# Side-chain changes in a nanobody directed at RsbW

The site on the serine/threonine-protein kinase RsbW posed a problem of mixed chemistry: acidic and basic side chains lay close together on its strands, between a largely nonpolar stretch of helix and the C-terminal tail. All structures and binding outcomes here were computed, and none was tested experimentally.

Target: MSGSAVSEHRLDFASPPDDVSAVHDFLAGVWGTEPTVGPEDRMAFELALIELASNVVEHAGGGARVACSLDLAVTGDGLEARLTDDGRPTSVDPSAAALPDASAESGRGLALVGMVVDELRYERDGDRNRWTVRRGRAADGAAH

Starting nanobody: EVQLVESGGGLVQAGGSLRLSCVASGIEIQFTRMAWYRQPPGNERDWVATIGIIDIEYADSVKGRFTVSRDNAKNTLYLQMNSLEPEDTATYYCWDRFDKIWGQGTLVTVSS

Co-folded model of the target and the binder:
């Protein structure tokens, strides 16, 4: 962490009945309170969080429920988020599949996330999944 | 505090090979987008390659000759440079985009 948080935001949701529109609405609220976050960074981070949240929603069955929490920090250096859910473990571990074998179905969503963030980390903590993503502000960094 | 230390530079004849290392501390490189840049004498830094979470990209001038990789156990980023040309002469830097940290650089000189 290279900067102090400018603001911190939290969303709790569950599928069912929630879907990824809860994340979309949450982010719209965050952007309303953080006008200094540019449109490229908003779009990239929203894509990343929607893809991760979609994986959570897709694991919800008719009677089975998955609870999620999303913590988002806006800092001087960029955007940081953690998505925690009580669903089953992911079969794809980005820390183990840093390169050649990320071609599986779940790897396509992670590929999109990996292309737009500077850090992507998955951890399994007891019976909870935890995803961490970070993205530096586009105005401050090199294109690459 | 994030620190990046490059090594492995030196003098090599055209057509030769070198492997550069970038030892990282304060971050875990397996989870972090990292890049190699180079600065030819008297010029600005030019992008060479990026190793992301699941993808690798190369500048056109080095495709097919340079390979970037990680050793997660050593927290070290590598740049394997083959078929070196005098135009590859530069100080090479590794870059942590999120933290905006450069290494100190390692000089590569390719003689004809």
């Amino acid at each position: 962490m290279s900067g102090s948080a400018v603001s911190e935001h939290r969303l709790d949701f569950a599928s069912p009945p929630d879907d990824v529109s809860a994340v979309h609405d949450f982010l719209a609220g965050v952007w309303g309170t953080e006008p200094t976050v540019g449109p490229e960074d908003r779009m990239a981070f929203e894509l990343a969080l929607i893809e991760l949240a979609s994986n959570v929603v897709e694991h919800a069955g008719g009677g089975a429920r998955v609870a999620c929490s999303l913590d988002l920090a806006v800092t001087g250096d960029g955007l940081e988020a953690r998505l925690t859910d009580d669903g089953r473990p992911t079969s794809v571990d980005p820390s183990a599949a840093a390169l050649p074998d990320a071609s599986a179905e779940s790897g396509r969503g992670l590929a999109l996330v990996g292309m737009v963030v500077d850090e992507l980390r998955y951890e399994r903590d007891g019976d909870r999944n935890r995803w961490t993503v970070r993205r530096g502000r586009a105005a401050d960094g090199a294109a690459h | 505090e994030v620190q990046l230390v490059e090594s492995g530079g030196g003098l090599v004849q055209a057509g030769g090979s070198l492997r550069l290392s970038c030892v990282a501390s304060g971050i875990e490189i397996q989870f972090t987008r990292m890049a190699w840049y180079r600065q030819p004498p008297g010029n600005e830094r030019d992008w060479v390659a990026t190793i992301g979470i699941i993808d690798i990209e190369y500048a056109d001038s080095v495709k097919g000759r340079f390979t970037v990789s990680r050793d997660n156990a050593k927290n070290t980023l590598y740049l394997q440079m083959n078929s070196l040309e005098p135009e590859d002469t530069a100080t090479y830097y590794c870059w942590d985009r999120f933290d905006k940290i450069w290494g100190q650089g390692t000089l590569v000189t390719v003689s004809s």

Residues were numbered sequentially along each chain, without an antibody numbering scheme. Every change was made in the binder, and each mutant was compared with the parent sequence, the best design up to that point.

## Asparagine in place of Asp55, tyrosine in place of Arg97

Asp55 in CDR2 grazed target Gly114 and Met115, while Arg97 in CDR3 formed a salt bridge with target Asp118 near the like-charged Arg135. Predicted binding was inferior to the parent's. No reliable pose emerged; losing the salt bridge may have contributed.

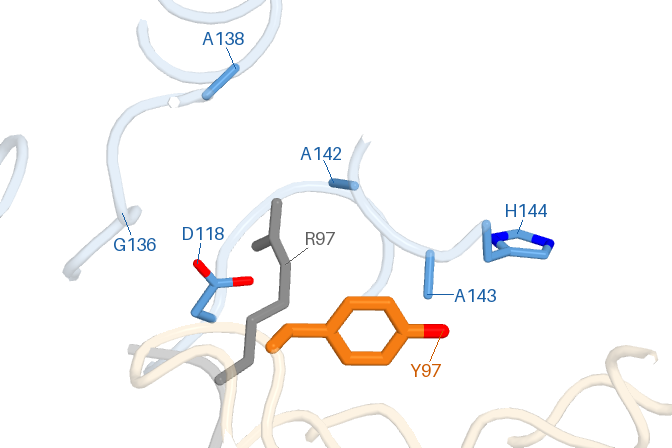
Tyrosine (orange) replaces Arg97 (gray) near target Asp118 and His144 (blue). Each close-up shows one of several predicted models, with close polar atoms joined by dashes; some don't hold up in repeat predictions, and the text doesn't count them.

## Valine in place of Ile54

Ile54 in CDR2 rested against target Ala111. The mutant was judged better able to bind in the model and became the parent. Valine touched target Ala111, Gly114 and Met115, suggesting that a shorter hydrophobe sat more snugly on this helix.

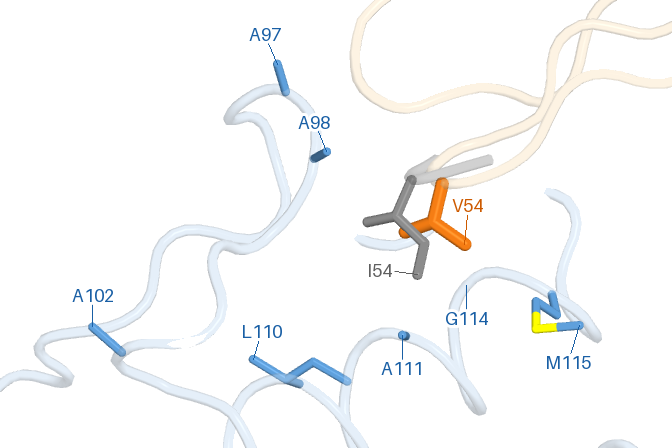
Valine replaces Ile54 near target Ala111, Gly114 and Met115.

## Tyrosine in place of Phe31, arginine in place of Asp99

Phe31 in CDR1 touched target Ser95 and Arg121 and shared a backbone hydrogen bond with Leu120. Asp99 in CDR3 paired with target Arg134. This sequence was predicted to bind far more tightly, and both changes were kept.

Tyr31 retained the Leu120 and Arg121 contacts. Arg99 bridged to target Glu119 despite the nearby Arg134, and binder Thr32 also packed against Glu119. Engaging this acid plausibly helped, although neither change was tested alone.

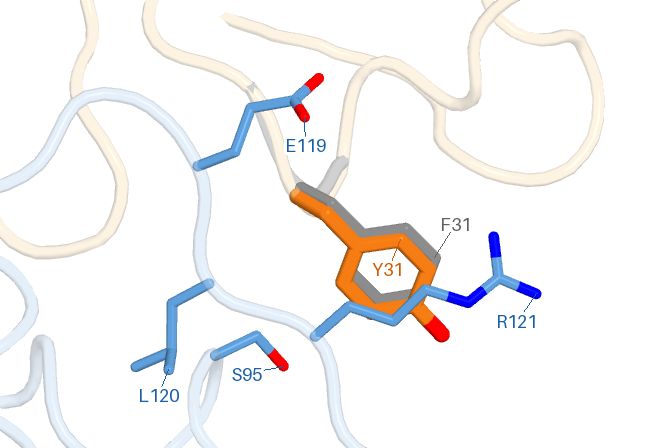
Tyrosine replaces Phe31 near target Leu120 and Arg121.

## Lysine in place of Thr32, isoleucine in place of Arg33

In CDR1, Thr32 hydrogen-bonded to target Glu119. Arg33 held target Asp118 by a salt bridge and a backbone hydrogen bond, and bonded to the backbone of Gly114, Met115 and Val117. The predicted call was much worse. No dependable pose was found, perhaps because this polar network was disrupted.

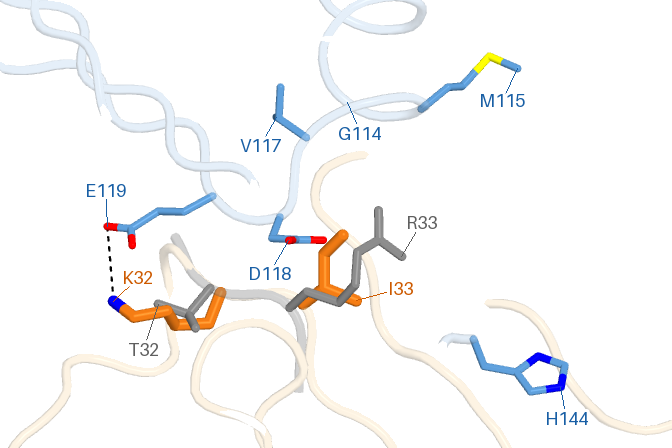
Lysine and isoleucine replace Thr32 and Arg33 near target Asp118 and Glu119.

## Isoleucine in place of Phe98

Phe98 in CDR3 lay across target Asp77, Gly78, Asp118 and Arg134 through Gly136. Against the parent, computed binding was inferior. Isoleucine reached only Asp118 and Arg134, and binder Thr32 and Val54 lost some packing. Branching next to the backbone may have suited this position poorly.

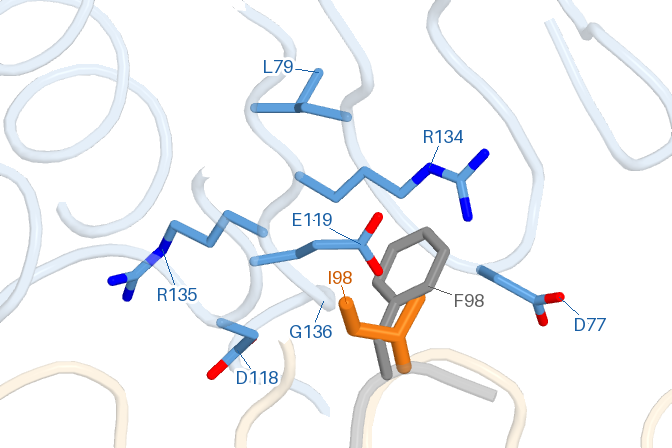
Isoleucine replaces Phe98 near target Asp118 and Arg134.

## Aspartate in place of Thr32

Thr32 packed against target Glu119 and hydrogen-bonded to it. The change was expected to leave the binder much less able to bind. Aspartate set a negative charge beside Glu119, probably turning an attraction into repulsion.

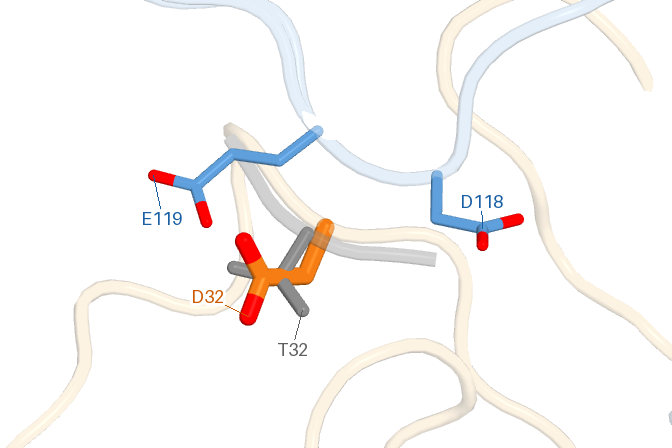
Aspartate replaces Thr32 near target Asp118 and Glu119.

## Leucine in place of Tyr31, alanine in place of Arg33

Tyr31 contacted target Leu120 and Arg121, and Arg33 linked target Asp118 to the preceding backbone. The mutant bound more loosely in the prediction. Leucine preserved the tyrosine's contacts. Alanine kept the backbone bond and packing at Asp118 but lacked the salt bridge and other hydrogen bonds, a plausible source of the decline.

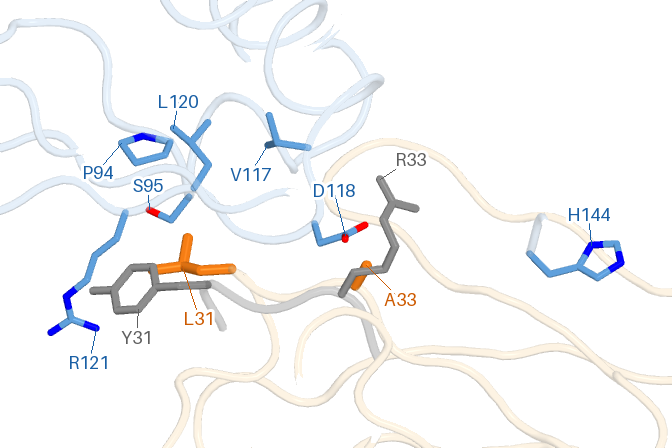
Leucine and alanine replace Tyr31 and Arg33 near target Asp118, Leu120 and Arg121.

## Serine in place of Ala35, alanine in place of Phe98

Ala35 in CDR1 had no stable partner, whereas Phe98 covered the patch around target Asp118 and Arg134. The predicted call was better, and this mutant became the parent.

Ser35 and binder framework Tyr37 gained hydrogen bonds to the backbone of target His144, the last residue of the tail. Ala98 touched only Asp118 and Arg134, so the broad aromatic contact was dispensable in this combination. A better-held tail may explain the gain, but the changes were not separated.

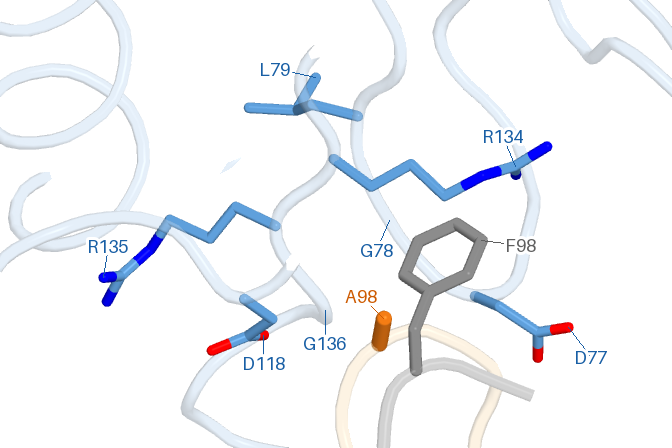
Alanine replaces Phe98 near target Asp118 and Arg134.

## Proline in place of Tyr31, lysine in place of Arg97

Tyr31 met target Leu120 and Arg121. Arg97 bridged to target Asp118, packed against His144 and bonded to the Ala143 backbone. Modelled binding was inferior to the parent's. Lysine kept the salt bridge but bonded to target Gly136 instead, and binder Thr50 lost its bond to His144. A looser tail or proline's backbone constraints could have been responsible.

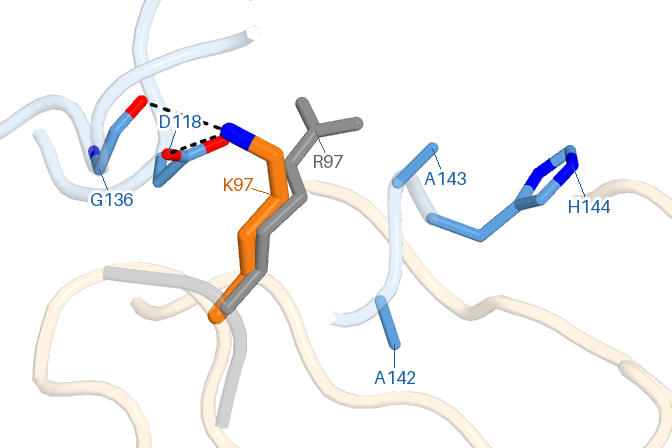
Lysine replaces Arg97 near target Asp118, Gly136 and His144.

## Tryptophan in place of Tyr31, tyrosine in place of Arg33

Tyr31 lay against target Arg121, while Arg33 now contacted target Asp118 and the His144 backbone. The mutant was predicted to be far less able to bind. It could not be placed with confidence, possibly because the bulky rings crowded the target's strand.

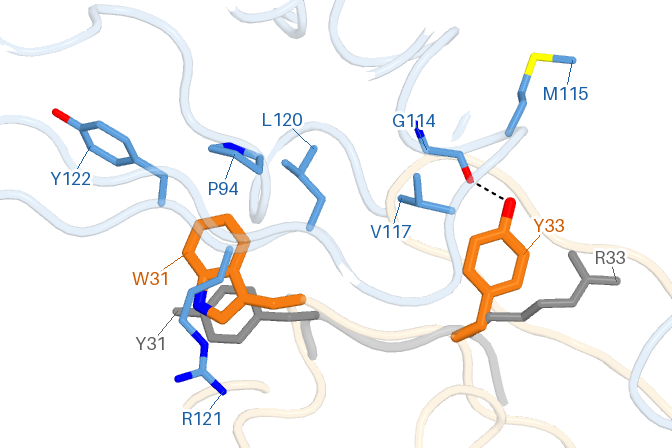
Tryptophan and tyrosine replace Tyr31 and Arg33 near target Val117, Leu120 and Arg121.

## Serine in place of Tyr31, valine in place of Ala98

Tyr31 packed against target Arg121, and Ala98 against target Asp118 and Arg134. This sequence was computed to bind much more loosely. Serine lost the Arg121 packing, and binder Glu28 lost its salt bridge to that residue, which may have been costly. Valine gained no partners and, like isoleucine, branched next to the backbone.

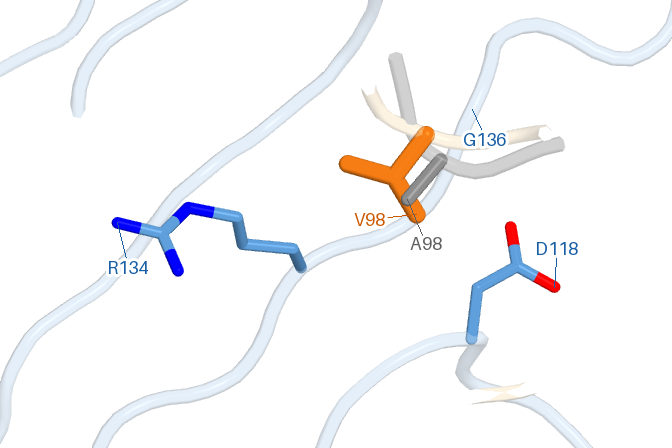
Valine replaces Ala98 near target Asp118, Arg134 and Gly136.

## Proline in place of Ala98, lysine in place of Arg99

Ala98 touched target Asp118 and Arg134, and Arg99 bridged to Glu119 while packing against Arg134. The predicted call was much worse. Proline kept the alanine's contacts, but lysine lost the bridge and packing while remaining near Arg134. Uncompensated repulsion was a likely cost, though proline may also have distorted the loop.

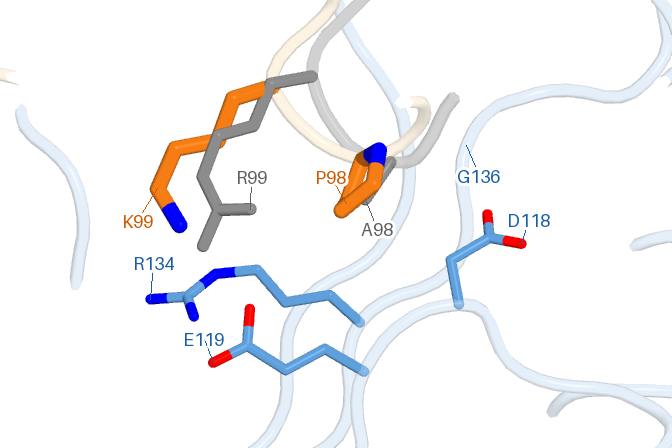
Proline and lysine replace Ala98 and Arg99 near target Glu119 and Arg134.

## Glutamate in place of Arg33, isoleucine in place of Ser35

Both original residues bonded to the backbone of target His144, and Arg33 also contacted Asp118. Predicted binding was far inferior to the parent's. No trustworthy pose resulted. Glutamate may have repelled Asp118, and isoleucine lacked serine's hydroxyl.

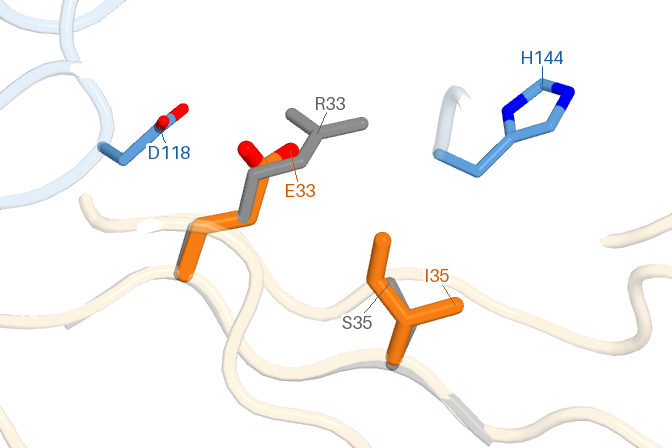
Glutamate and isoleucine replace Arg33 and Ser35 near target Asp118 and His144, overlaid on the parent's pose.

## Glutamine in place of Tyr31, arginine in place of Ile53

Tyr31 contacted target Leu120 and Arg121, and Ile53 in CDR2 nestled against target Gly114 and Val117 through Leu120. The changes were expected to weaken binding greatly. Glutamine kept the tyrosine's contacts. Arginine bonded to the backbone of target Pro94 and Leu120 but packed only against Leu120, suggesting that hydrogen bonds were a poor trade for nonpolar fit.

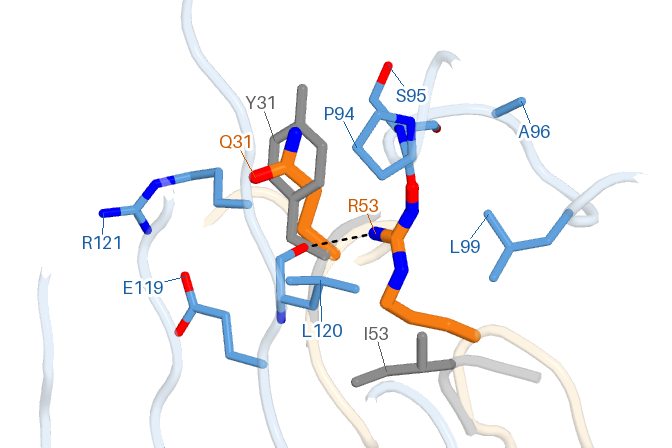
Glutamine and arginine replace Tyr31 and Ile53 near target Pro94, Leu120 and Arg121.

## Threonine in place of Arg97

Arg97 joined target Asp118 to the tail residues Ala143 and His144. The mutant bound far more loosely in the model. Threonine merely touched Asp118, and binder Arg33 and Thr50 lost their bonds to His144. Arginine's charge and reach therefore appeared to secure both strand and tail.

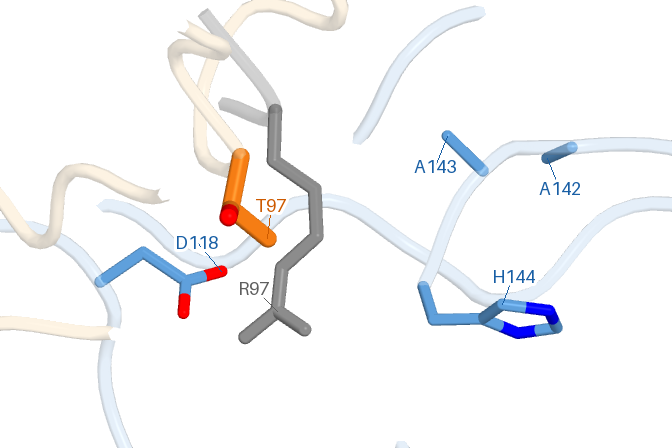
Threonine replaces Arg97 near target Asp118, Ala143 and His144.

## Phenylalanine in place of Gln30, tyrosine in place of Arg99

Gln30 in CDR1 had no lasting contact, and Arg99 paired with target Glu119 beside Arg134. The predicted call was much worse. Phenylalanine reached target Ser95, and tyrosine packed against and hydrogen-bonded to Glu119 and Arg134. These contacts apparently did not offset the lost salt bridge and reduced contact with His144.

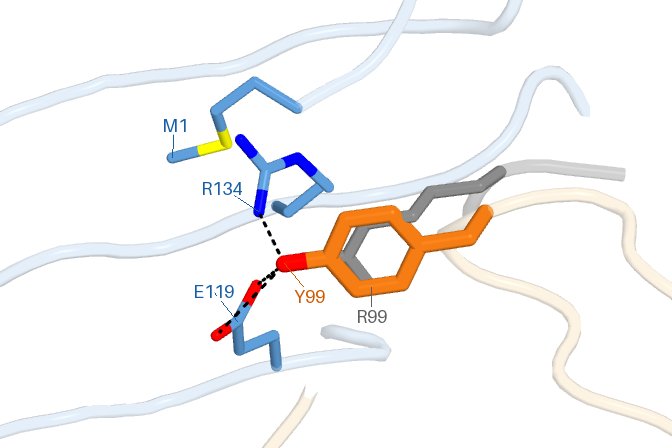
Tyrosine replaces Arg99 near target Glu119 and Arg134.

## The resulting design and the target's preferences

The best design carried Tyr31, Ser35, Val54, Ala98 and Arg99. Its interface was modelled with confidence, and it was predicted to bind far better than the starting nanobody.

Final sequence: EVQLVESGGGLVQAGGSLRLSCVASGIEIQYTRMSWYRQPPGNERDWVATIGIVDIEYADSVKGRFTVSRDNAKNTLYLQMNSLEPEDTATYYCWDRARKIWGQGTLVTVSS

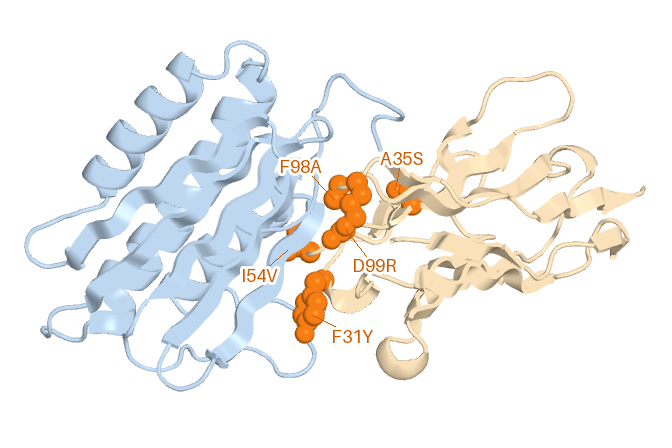
The final complex, with the target pale blue, the binder pale orange and the changed side chains as orange spheres.

The predictions favored a binder centered on target Asp118 and Glu119, with arginines at binder positions 33, 97 and 99 and a neutral hydrogen-bonding threonine at 32. Binder Tyr31 and Glu28 engaged target Arg121, while the aliphatic Ile53 and Val54 covered the surface around target Gly114. Binder Ser35, Tyr37 and Thr50 offered hydroxyls to the target's tail, and alanine sufficed at binder position 98 alongside Ser35.

The clearest changes to avoid, each tested alone, were an acid at binder position 32, a short neutral residue at 97 and isoleucine at 98. Paired changes gave less certain evidence against replacing Tyr31 or Arg33, placing a charge at 53, or substituting lysine for arginine at 97 or 99.